# Fitting an antibody to a bacterial lytic transglycosylase domain

The target is a bacterial protein containing a lytic transglycosylase domain.

Target sequence: MLGWMAPMMGKLEALYNLPAGLLRSVALTESGGNQFAVSGAGAQGLFQFMPGTARDMGLRGNDVFDPIKSAEAAARYLSMLLQKNGGDLNKTLAS

The binder is an antibody Fv, starting as: VH: EVKLLESGGGLVKPGGSLKLSCTASGINLSYYYMSWVRQIPEKRLEWVASINSDGSTDYPDSVAGRFTISRDNVRNILYLQMSSLRSEDTALYYCARDASLRYWGQGTLVTVSS VL: DIVMTQAAFSNPVTLGTSASISCRSTKSLLYLPNLILLYWYLQKPGQSPQLLIYQASNRASGVPNRFSSSGSGTDFTLRISRVEAEDVGVYYCAQSNEVPYTFGGGTKLEIK

In silico complex, binder last:
């Protein structure tokens, strides 16, 4: 599932100044790589966006289940969180 | 504030070698996508090398096999090793941080001439 | 390779009026549905290039809002409203869609 996305995820990590491999790691941790995952609390998609966060990142309708759009939004969101936490990856991931 | 400073430029004969350095203040270069970009004075810009945080590198065909980008994580220095230099490699060489090339140094001049 | 094409000179403009600088790519720069990997840089006389616009439409930190960029696919325009004397320099477009990453030849802004 995630193997075909590896070059694109690597590019996104570079574009958004994220540690190499972070997007794959988060996707596996959040959804096990399942782009259609929905949690009991309503988190959706490959990166398990809550609906409000998805909307804030510009994901509309079923975009959150599109693994490409979801990955771009996740990269932007993680970059914003990393900036907010002064570059501290551990604090960023706890958020 | 991010400040990048290149050094190591100079005059070199064709076929020679030169190693450029880029130092940074206030940041750890190992966490960033870093690039070298060169410019013939008042003319076109040309990308010549990039290194990702995982150490993977990319080059255009024009310098592949002759130039090597590397990073010393202990000293926090980015390098460009240039070999088999040609007259068309004469340029001002900049280091830049981020894929968007958001921060640029002042450049170091490399002149390849007989 | 993706070739980026710019005219060497802009149409001359009077201070305080608008200027437009065009850039064309030989391939679409749409990398992902909402991600266009086009960049604009300004090189003022005697200075290093500085980032103006990243990813087609985002102004870099500290860039005045009189700078904007439009276009999609292969045709892009940097617009400068109310041109000031300090805007003089050479404007470059660039793509990072595929290796080798490439720059346009630069467009020199001319003021009457």
């Amino acid at each position: 599932m995630l193997g075909w996305m590896a070059p694109m995820m690597g590019k996104l990590e570079a574009l958004y100044n994220l540690p190499a491999g972070l997007l794959r790691s988060v996707a596996l941790t959040e959804s096990g790589g399942n782009q259609f995952a929905v949690s009991g609390a309503g988190a959706q998609g490959l990166f398990q966006f809550m609906p409000g966060t998805a909307r804030d990142m510009g994901l509309r309708g079923n975009d959150v289940f599109d693994p490409i759009k979801s990955a771009e939004a996740a990269a932007r969101y993680l970059s914003m969180l990393l900036q907010k936490n002064g570059g501290d990856l551990n604090k960023t991931l706890a958020s | 504030e991010v400040k990048l400073l290149e050094s190591g430029g100079g005059l070199v004969k064709p076929g020679g070698s030169l190693k450029l350095s880029c130092t940074a203040s206030g940041i750890n270069l190992s966490y960033y996508y870093m690039s070298w970009v060169r410019q013939i004075p008042e003319k076109r810009l040309e990308w010549v090398a990039s290194i990702n945080s995982d150490g993977s590198t990319d080059y255009p065909d024009s310098v592949a096999g002759r130039f090597t980008i590397s990073r010393d994580n202990v000293r926090n220095i980015l390098y460009l090793q240039m070999s088999s230099l040609r007259s068309e490699d004469t340029a001002l060489y900049y280091c830049a941080r981020d894929a968007s090339l958001r921060y640029w140094g002042q450049g170091t001049l490399v002149t390849v001439s007989s | 390779d993706i070739v980026m094409t710019q005219a060497a000179f802009s149409n001359p403009v009077t201070l305080g009026t608008s200027a437009s600088i065009s850039c064309r790519s030989t391939k679409s720069l749409l990398y992902l549905p909402n991600l266009i990997l086009l960049y604009w840089y300004l090189q003022k006389p005697g200075q290093s290039p500085q980032l103006l616009i990243y990813q087609a439409s985002n102004r870099a930190s500290g860039v005045p809002n009189r700078f904007s960029s439009s276009g999609s696919g292969t045709d892009f325009t940097l617009r400068i409203s109310r041109v000031e004397a300090e805007d003089v320099g050479v404007y470059y477009c660039a793509q990072s869609n595929e290796v080798p990453y490439t720059f346009g030849g630069g467009t020199k802004l001319e003021i009457k």

The site spans a helical stretch from Pro7 to Tyr16, a loop from Asn17 to Ala20, and Ile68, Lys69 and Glu72 on another helix. Numbering is sequential along each chain. Antibody residues carry a heavy-chain or light-chain label, and all others belong to the target.

Every structure and binding outcome here is computed rather than measured. Each round modifies the best design so far, and only improvements carry forward.

## Round 1

Lysine goes in place of light-chain Tyr31, which rests against Lys11, and valine in place of light-chain Pro33, which meets Lys69. As a result, predicted affinity falls sharply, and no reliable pose emerges. The new lysine may repel Lys11, while losing proline may loosen the loop.

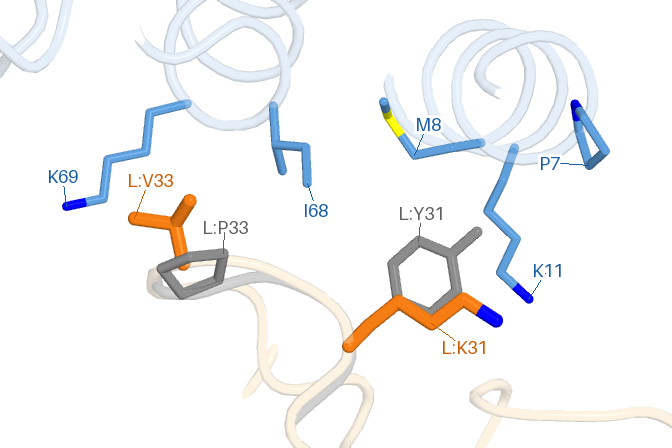
Light-chain Lys31 and Val33 overlaid on the earlier pose near Lys11 and Lys69, with old side chains gray, new ones orange and target residues blue. Only one of the repeated predictions is pictured each time, with dashes for its possible hydrogen bonds; only those that persist from model to model count as bonds in the text.

## Round 2

Isoleucine replaces heavy-chain Asp98, which hydrogen-bonds to Asn17, and phenylalanine replaces heavy-chain Ala99, which touches Leu15. Applied to the starting design, the pair strongly disfavors predicted binding. The pose is uncertain, but isoleucine's side chain cannot hydrogen-bond, and phenylalanine may be too bulky.

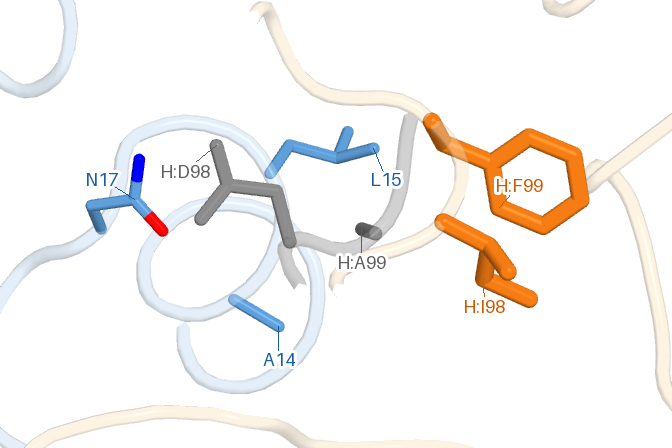
Heavy-chain Ile98 and Phe99 overlaid on the earlier pose near Leu15 and Asn17.

## Round 3

This variant has leucine in place of heavy-chain Asp98, the partner of Asn17, and histidine in place of light-chain Tyr101, which grazes Lys11. It is predicted to lower affinity greatly. With no dependable pose, the suspect shared with round 2 is the missing aspartate.

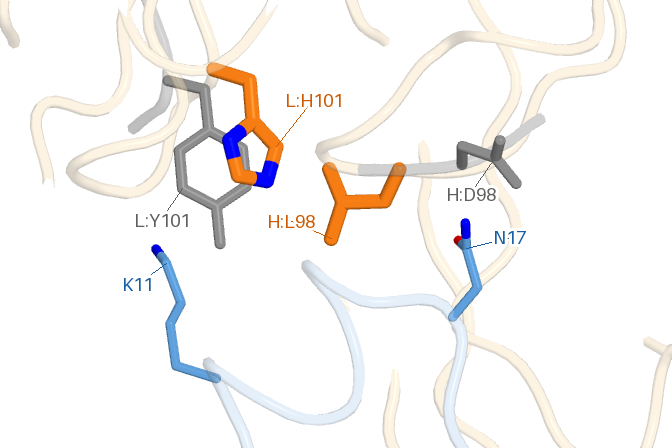
Heavy-chain Leu98 and light-chain His101 with Asn17 and Lys11.

## Round 4

Glutamine replaces light-chain Tyr31, beside Lys11. Methionine replaces light-chain Leu35, which skims Leu12, Leu15, Tyr16 and Glu72, and tryptophan replaces light-chain Leu37, which lies against Leu15. The modelled result is a large loss of binding, without a trustworthy pose. Removing one ring and crowding Leu15 with another could both contribute.

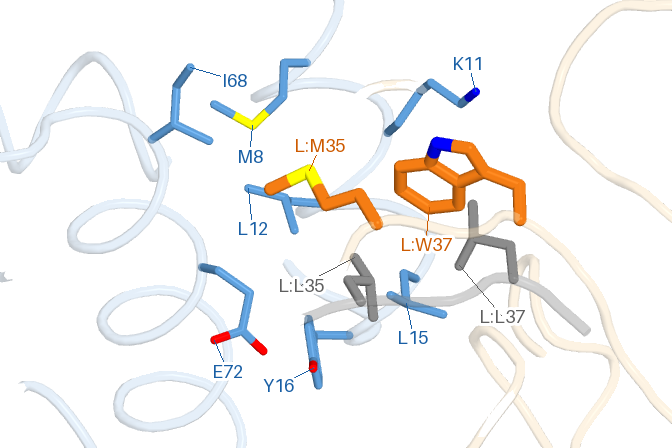
Light-chain Met35 and Trp37 with Leu12, Leu15, Tyr16 and Glu72.

## Round 5

Arginine goes in place of heavy-chain Asn52, which brushes Ala14, and tryptophan in place of light-chain Tyr31, the neighbor of Lys11. Predicted affinity is gained, and both substitutions carry forward.

The arginine reaches Ala14, and the tryptophan spreads across Met8, Lys11, Leu12 and Leu15. Covering more nonpolar surface probably helps, though neither substitution is tested alone.

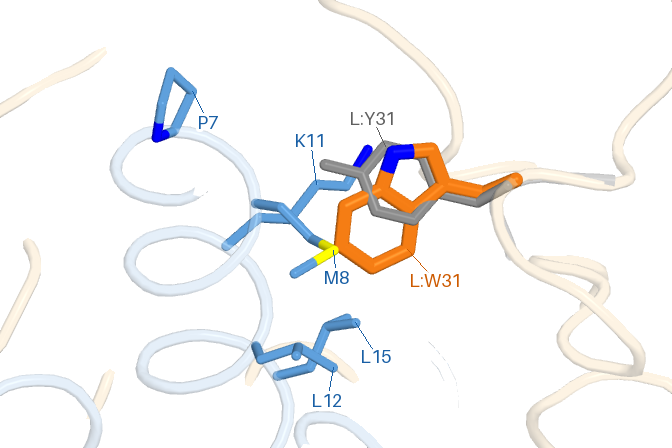
Light-chain Trp31 with Met8, Lys11, Leu12 and Leu15.

## Round 6

Glutamate replaces heavy-chain Asp58, which has no lasting target contact. Methionine replaces light-chain Gln55, which grazes Tyr16, and asparagine replaces light-chain Ser96, whose backbone hydrogen-bonds to Lys11. Together they favor predicted binding and join the best design so far.

The methionine settles against Leu15 and Tyr16, while the other positions behave as before. A flexible, nonpolar side chain plausibly suits that patch, but the credit cannot be separated.

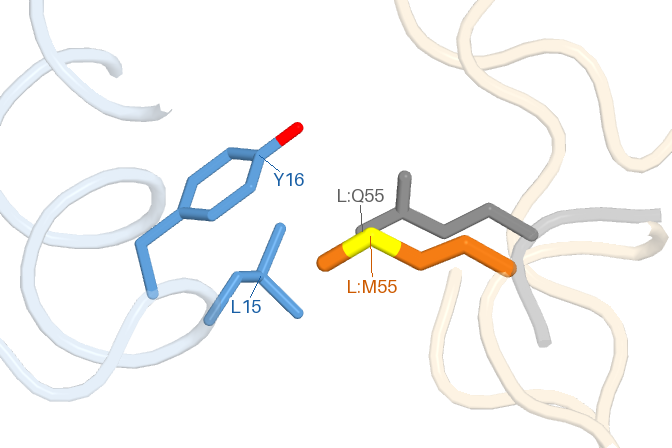
Light-chain Met55 with Leu15 and Tyr16.

## Round 7

Serine goes in place of both heavy-chain Arg52, now lightly touching Gly10, Lys11 and Ala14, and light-chain Asn96, bonded through its backbone to Lys11. The variant is predicted to lower affinity.

The backbone bond survives, but heavy-chain Ser52 has no stable hold on the target. Lost reach is a plausible cause.

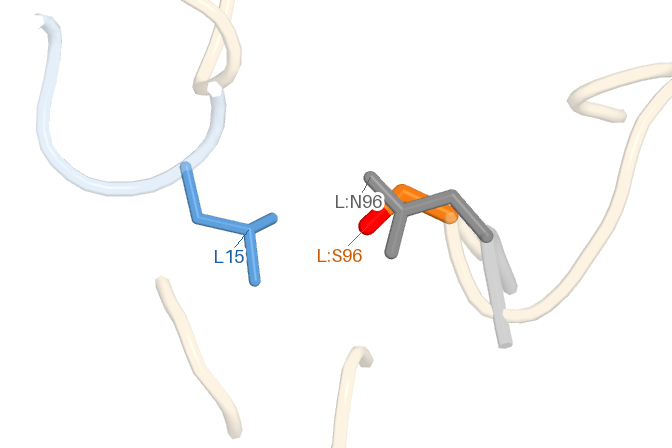
Light-chain Ser96 with Leu15.

## Round 8

Lysine replaces heavy-chain Tyr31, which brushes Asn17, and tyrosine returns in place of light-chain Trp31, which covers Met8, Lys11, Leu12 and Leu15. The computed result is a gain in binding, and both substitutions are kept.

The lysine still only brushes Asn17. The tyrosine covers just Met8 and Lys11, while light-chain Leu35 now meets Glu72. These contacts do not clearly explain the gain, but tryptophan's wider coverage appears dispensable.

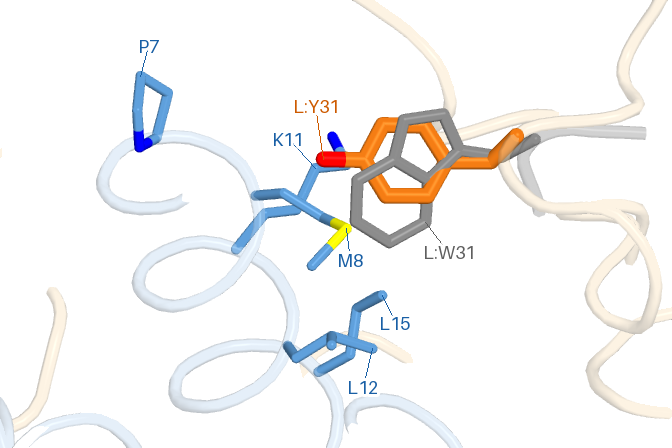
The change from light-chain Trp31 to tyrosine, with Met8, Lys11, Leu12 and Leu15.

## Round 9

Histidine goes in place of light-chain Leu32, which nestles among Met8, Leu12, Ile68 and Glu72. Arginine replaces light-chain Asn97, whose backbone hydrogen-bonds to Lys11. Predicted affinity drops steeply.

Histidine loses Met8 and Leu12, suggesting a polar ring fits poorly between the helices. Arginine only skims Lys11, and light-chain Leu35 leaves Glu72. A new hydrogen bond from heavy-chain Ser53 to the Ala20 backbone does not compensate.

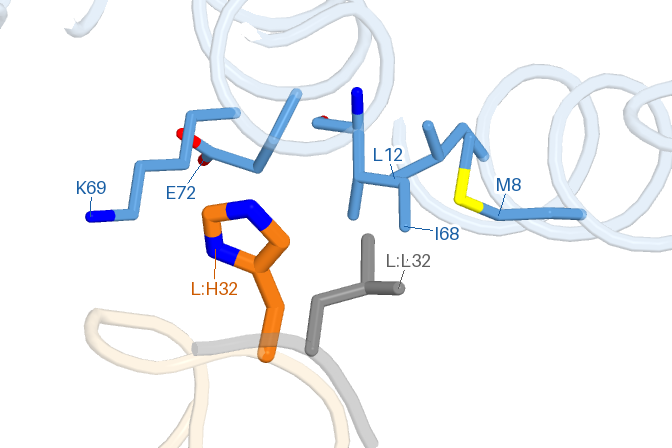
Light-chain His32 with Met8, Leu12, Ile68 and Glu72.

## Round 10

The same positions change, with tyrosine in place of light-chain Leu32, between the helices, and leucine in place of light-chain Asn97, at Lys11. This strongly disfavors modelled binding.

Tyrosine retains only Ile68, perhaps being too large to sit as leucine does, and the backbone bond to Lys11 disappears. Heavy-chain Arg52 and Ser53 gain hydrogen bonds to the Gly10 and Ala20 backbones, so extra hydrogen bonds need not mean a better design.

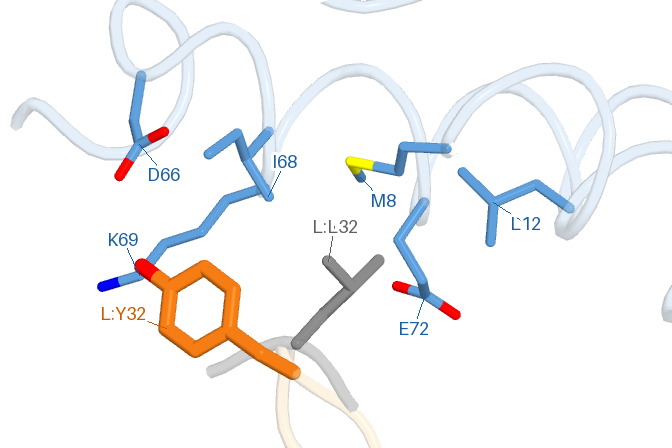
Light-chain Tyr32 with Met8, Leu12, Ile68 and Glu72.

## Round 11

Glycine replaces heavy-chain Ala99, against Leu15, and glutamine replaces light-chain Leu32, which bridges the helices. The variant is expected to weaken binding greatly.

Glycine trades its Leu15 contact for a backbone hydrogen bond with Ala14, and heavy-chain Asp98 loses its bond to Asn17. Glutamine keeps Met8 and Ile68 but loses Leu12 and Glu72. Both substitutions give up nonpolar packing, which probably matters here.

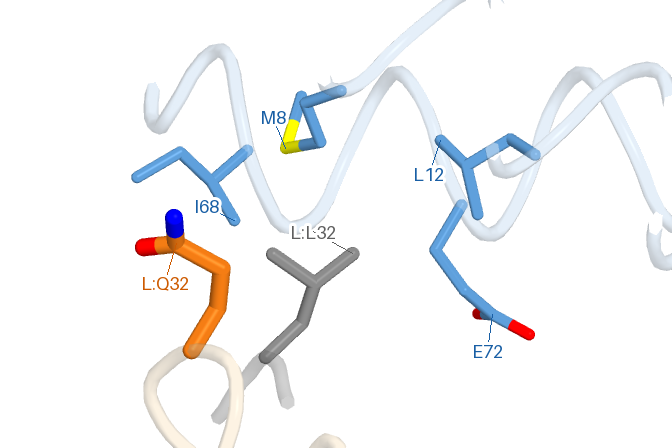
Light-chain Gln32 with Met8, Leu12, Ile68 and Glu72.

## Round 12

Proline goes in place of heavy-chain Ala99, on Leu15, and threonine in place of light-chain Asn97, whose backbone holds Lys11. The prediction is a large loss relative to the best design so far.

Proline touches Leu15 and Asn17, but the hydrogen bonds to Asn17 from heavy-chain Asp98 and the heavy-chain Tyr33 backbone vanish. Its rigid ring may distort the loop. Threonine merely grazes Lys11, although light-chain Asn96 gains a bond there.

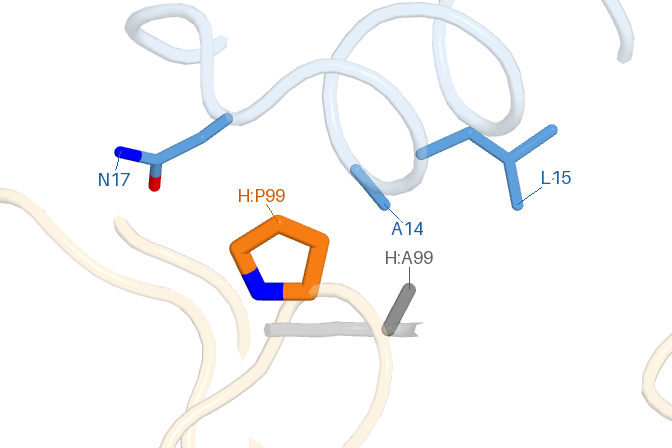
Heavy-chain Pro99 with Ala14, Leu15 and Asn17.

## Round 13

Phenylalanine replaces both heavy-chain Tyr32, now only brushing Asn17, and heavy-chain Asp98, which hydrogen-bonds to it. Much predicted affinity is lost.

Heavy-chain Phe32 finds Leu18 and Pro19, but heavy-chain Phe98 only skims Ala14 and Asn17, and the heavy-chain Tyr33 backbone bond goes too. New packing seems a poor exchange for satisfying the Asn17 amide.

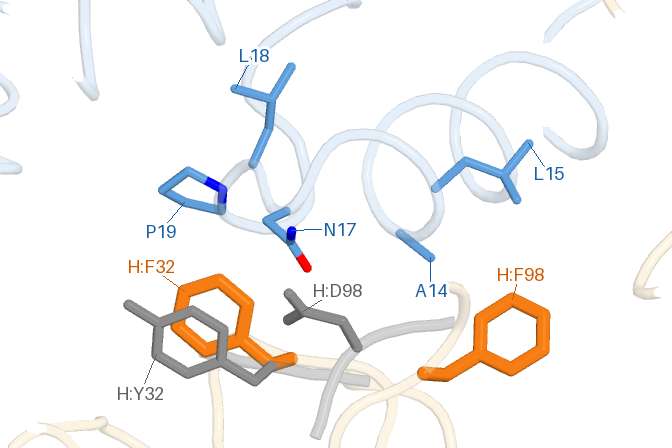
Heavy-chain Phe32 and Phe98 near Asn17, Leu18 and Pro19, with the old binder overlaid on the new pose.

## Round 14

Arginine replaces heavy-chain Tyr32, at the edge of Asn17. Histidine replaces light-chain Tyr31, on Met8 and Lys11, and phenylalanine replaces light-chain Tyr39, which grazes Leu15. The combination heavily disfavors predicted binding.

Arginine and phenylalanine keep the same faint contacts, while histidine loses Met8 and scarcely reaches Lys11. Contacts with Ala14, Asn17 and Glu72 also thin out. The smaller, more polar ring may cover the helix too poorly.

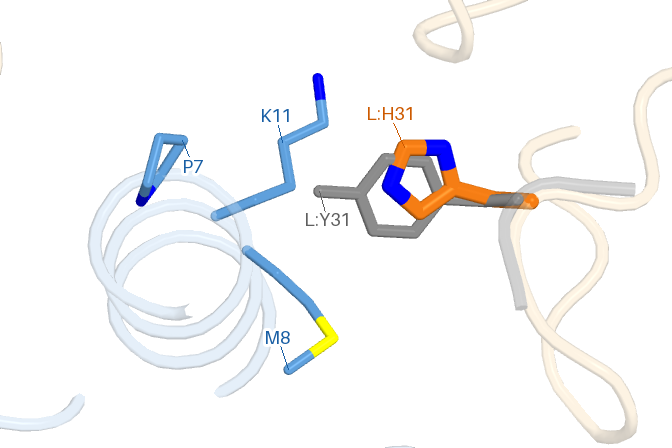
Light-chain His31 with Pro7, Met8 and Lys11.

## Round 15

Asparagine goes in place of light-chain Leu32, among Met8, Leu12, Ile68 and Glu72, and phenylalanine in place of light-chain Leu35, against Glu72. The variant is predicted to lower affinity severely. No reliable pose remains, though a short amide seems ill suited to a largely nonpolar niche.

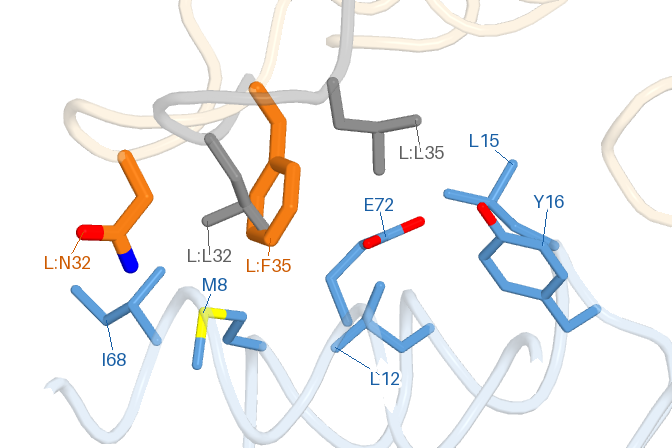
Light-chain Asn32 and Phe35 with Met8, Leu12, Ile68 and Glu72.

## Round 16

Leucine replaces heavy-chain Tyr33, which lies on Ala14 and hydrogen-bonds through its backbone to Asn17. Isoleucine replaces light-chain Leu37, against Leu15. The computed result is a large loss of binding.

Isoleucine keeps Leu15, but the new leucine has no lasting target contact. Heavy-chain Arg52 leaves Ala14, heavy-chain Asp54 leaves Ala20, and light-chain Asn96 loses its bond to Lys11. The tyrosine ring may help seat the whole antibody.

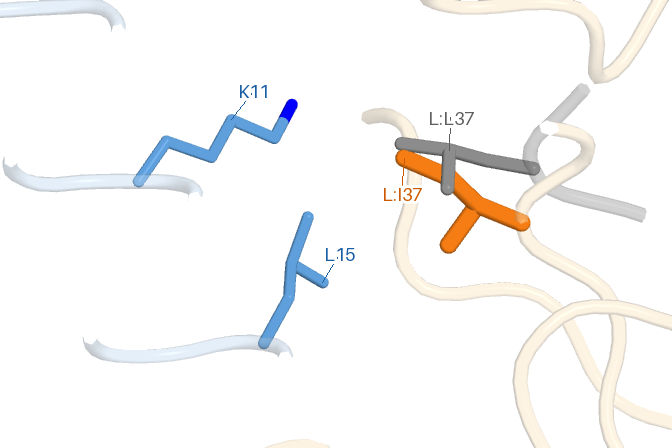
Light-chain Ile37 with Lys11 and Leu15.

## Round 17

Serine goes in place of heavy-chain Tyr33, at Ala14 and Asn17. Glutamate replaces heavy-chain Asp54, on Ala20, and glycine replaces light-chain Leu35, on Glu72. Predicted affinity falls a long way, and the pose is unresolved. Stripping away a ring and a leucine side chain probably leaves too little packing.

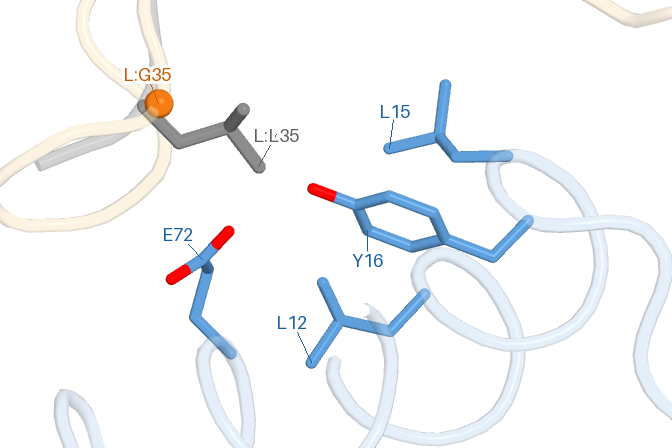
Light-chain Gly35 overlaid on the earlier pose near Leu12, Leu15, Tyr16 and Glu72.

## What this target wants

The round 8 design is the best overall, with a confidently modelled interface and far better predicted binding than the start. It carries heavy-chain Lys31, Arg52 and Glu58 and light-chain Met55 and Asn96.

Final sequence: VH: EVKLLESGGGLVKPGGSLKLSCTASGINLSKYYMSWVRQIPEKRLEWVASIRSDGSTEYPDSVAGRFTISRDNVRNILYLQMSSLRSEDTALYYCARDASLRYWGQGTLVTVSS VL: DIVMTQAAFSNPVTLGTSASISCRSTKSLLYLPNLILLYWYLQKPGQSPQLLIYMASNRASGVPNRFSSSGSGTDFTLRISRVEAEDVGVYYCAQNNEVPYTFGGGTKLEIK

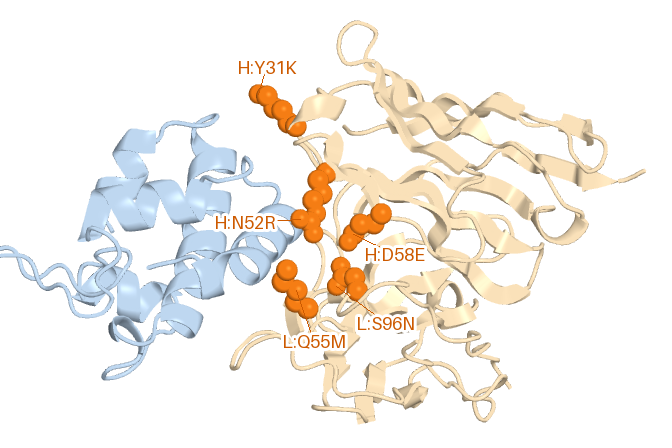
The final complex, with the target pale blue, the binder pale orange and side chains that differ from the start as orange spheres.

Substitutions always came in groups, so preferences at single positions are inferences. Along the helices, the predictions favor close nonpolar packing: light-chain Leu32 among Met8, Leu12 and Ile68, a large aromatic at light-chain 31 over Met8 and Lys11, and light-chain Met55 on Tyr16. Light-chain Pro33 and Leu35 meet Lys69 and Glu72, while light-chain Leu37 and the small heavy-chain Ala99 flank Leu15.

Toward the loop, they favor the heavy-chain Tyr33 ring and long heavy-chain Arg52 on Ala14, with heavy-chain Asp54 at Ala20. Asn17 takes hydrogen bonds from heavy-chain Asp98 and the heavy-chain Tyr33 backbone, and Lys11 from the backbones of light-chain Asn96 and Asn97.

The predictions argue against hydrophobic residues at heavy-chain 98, polar or aromatic ones at light-chain 32, smaller ones at heavy-chain 33, and replacing heavy-chain Ala99 or light-chain Asn97.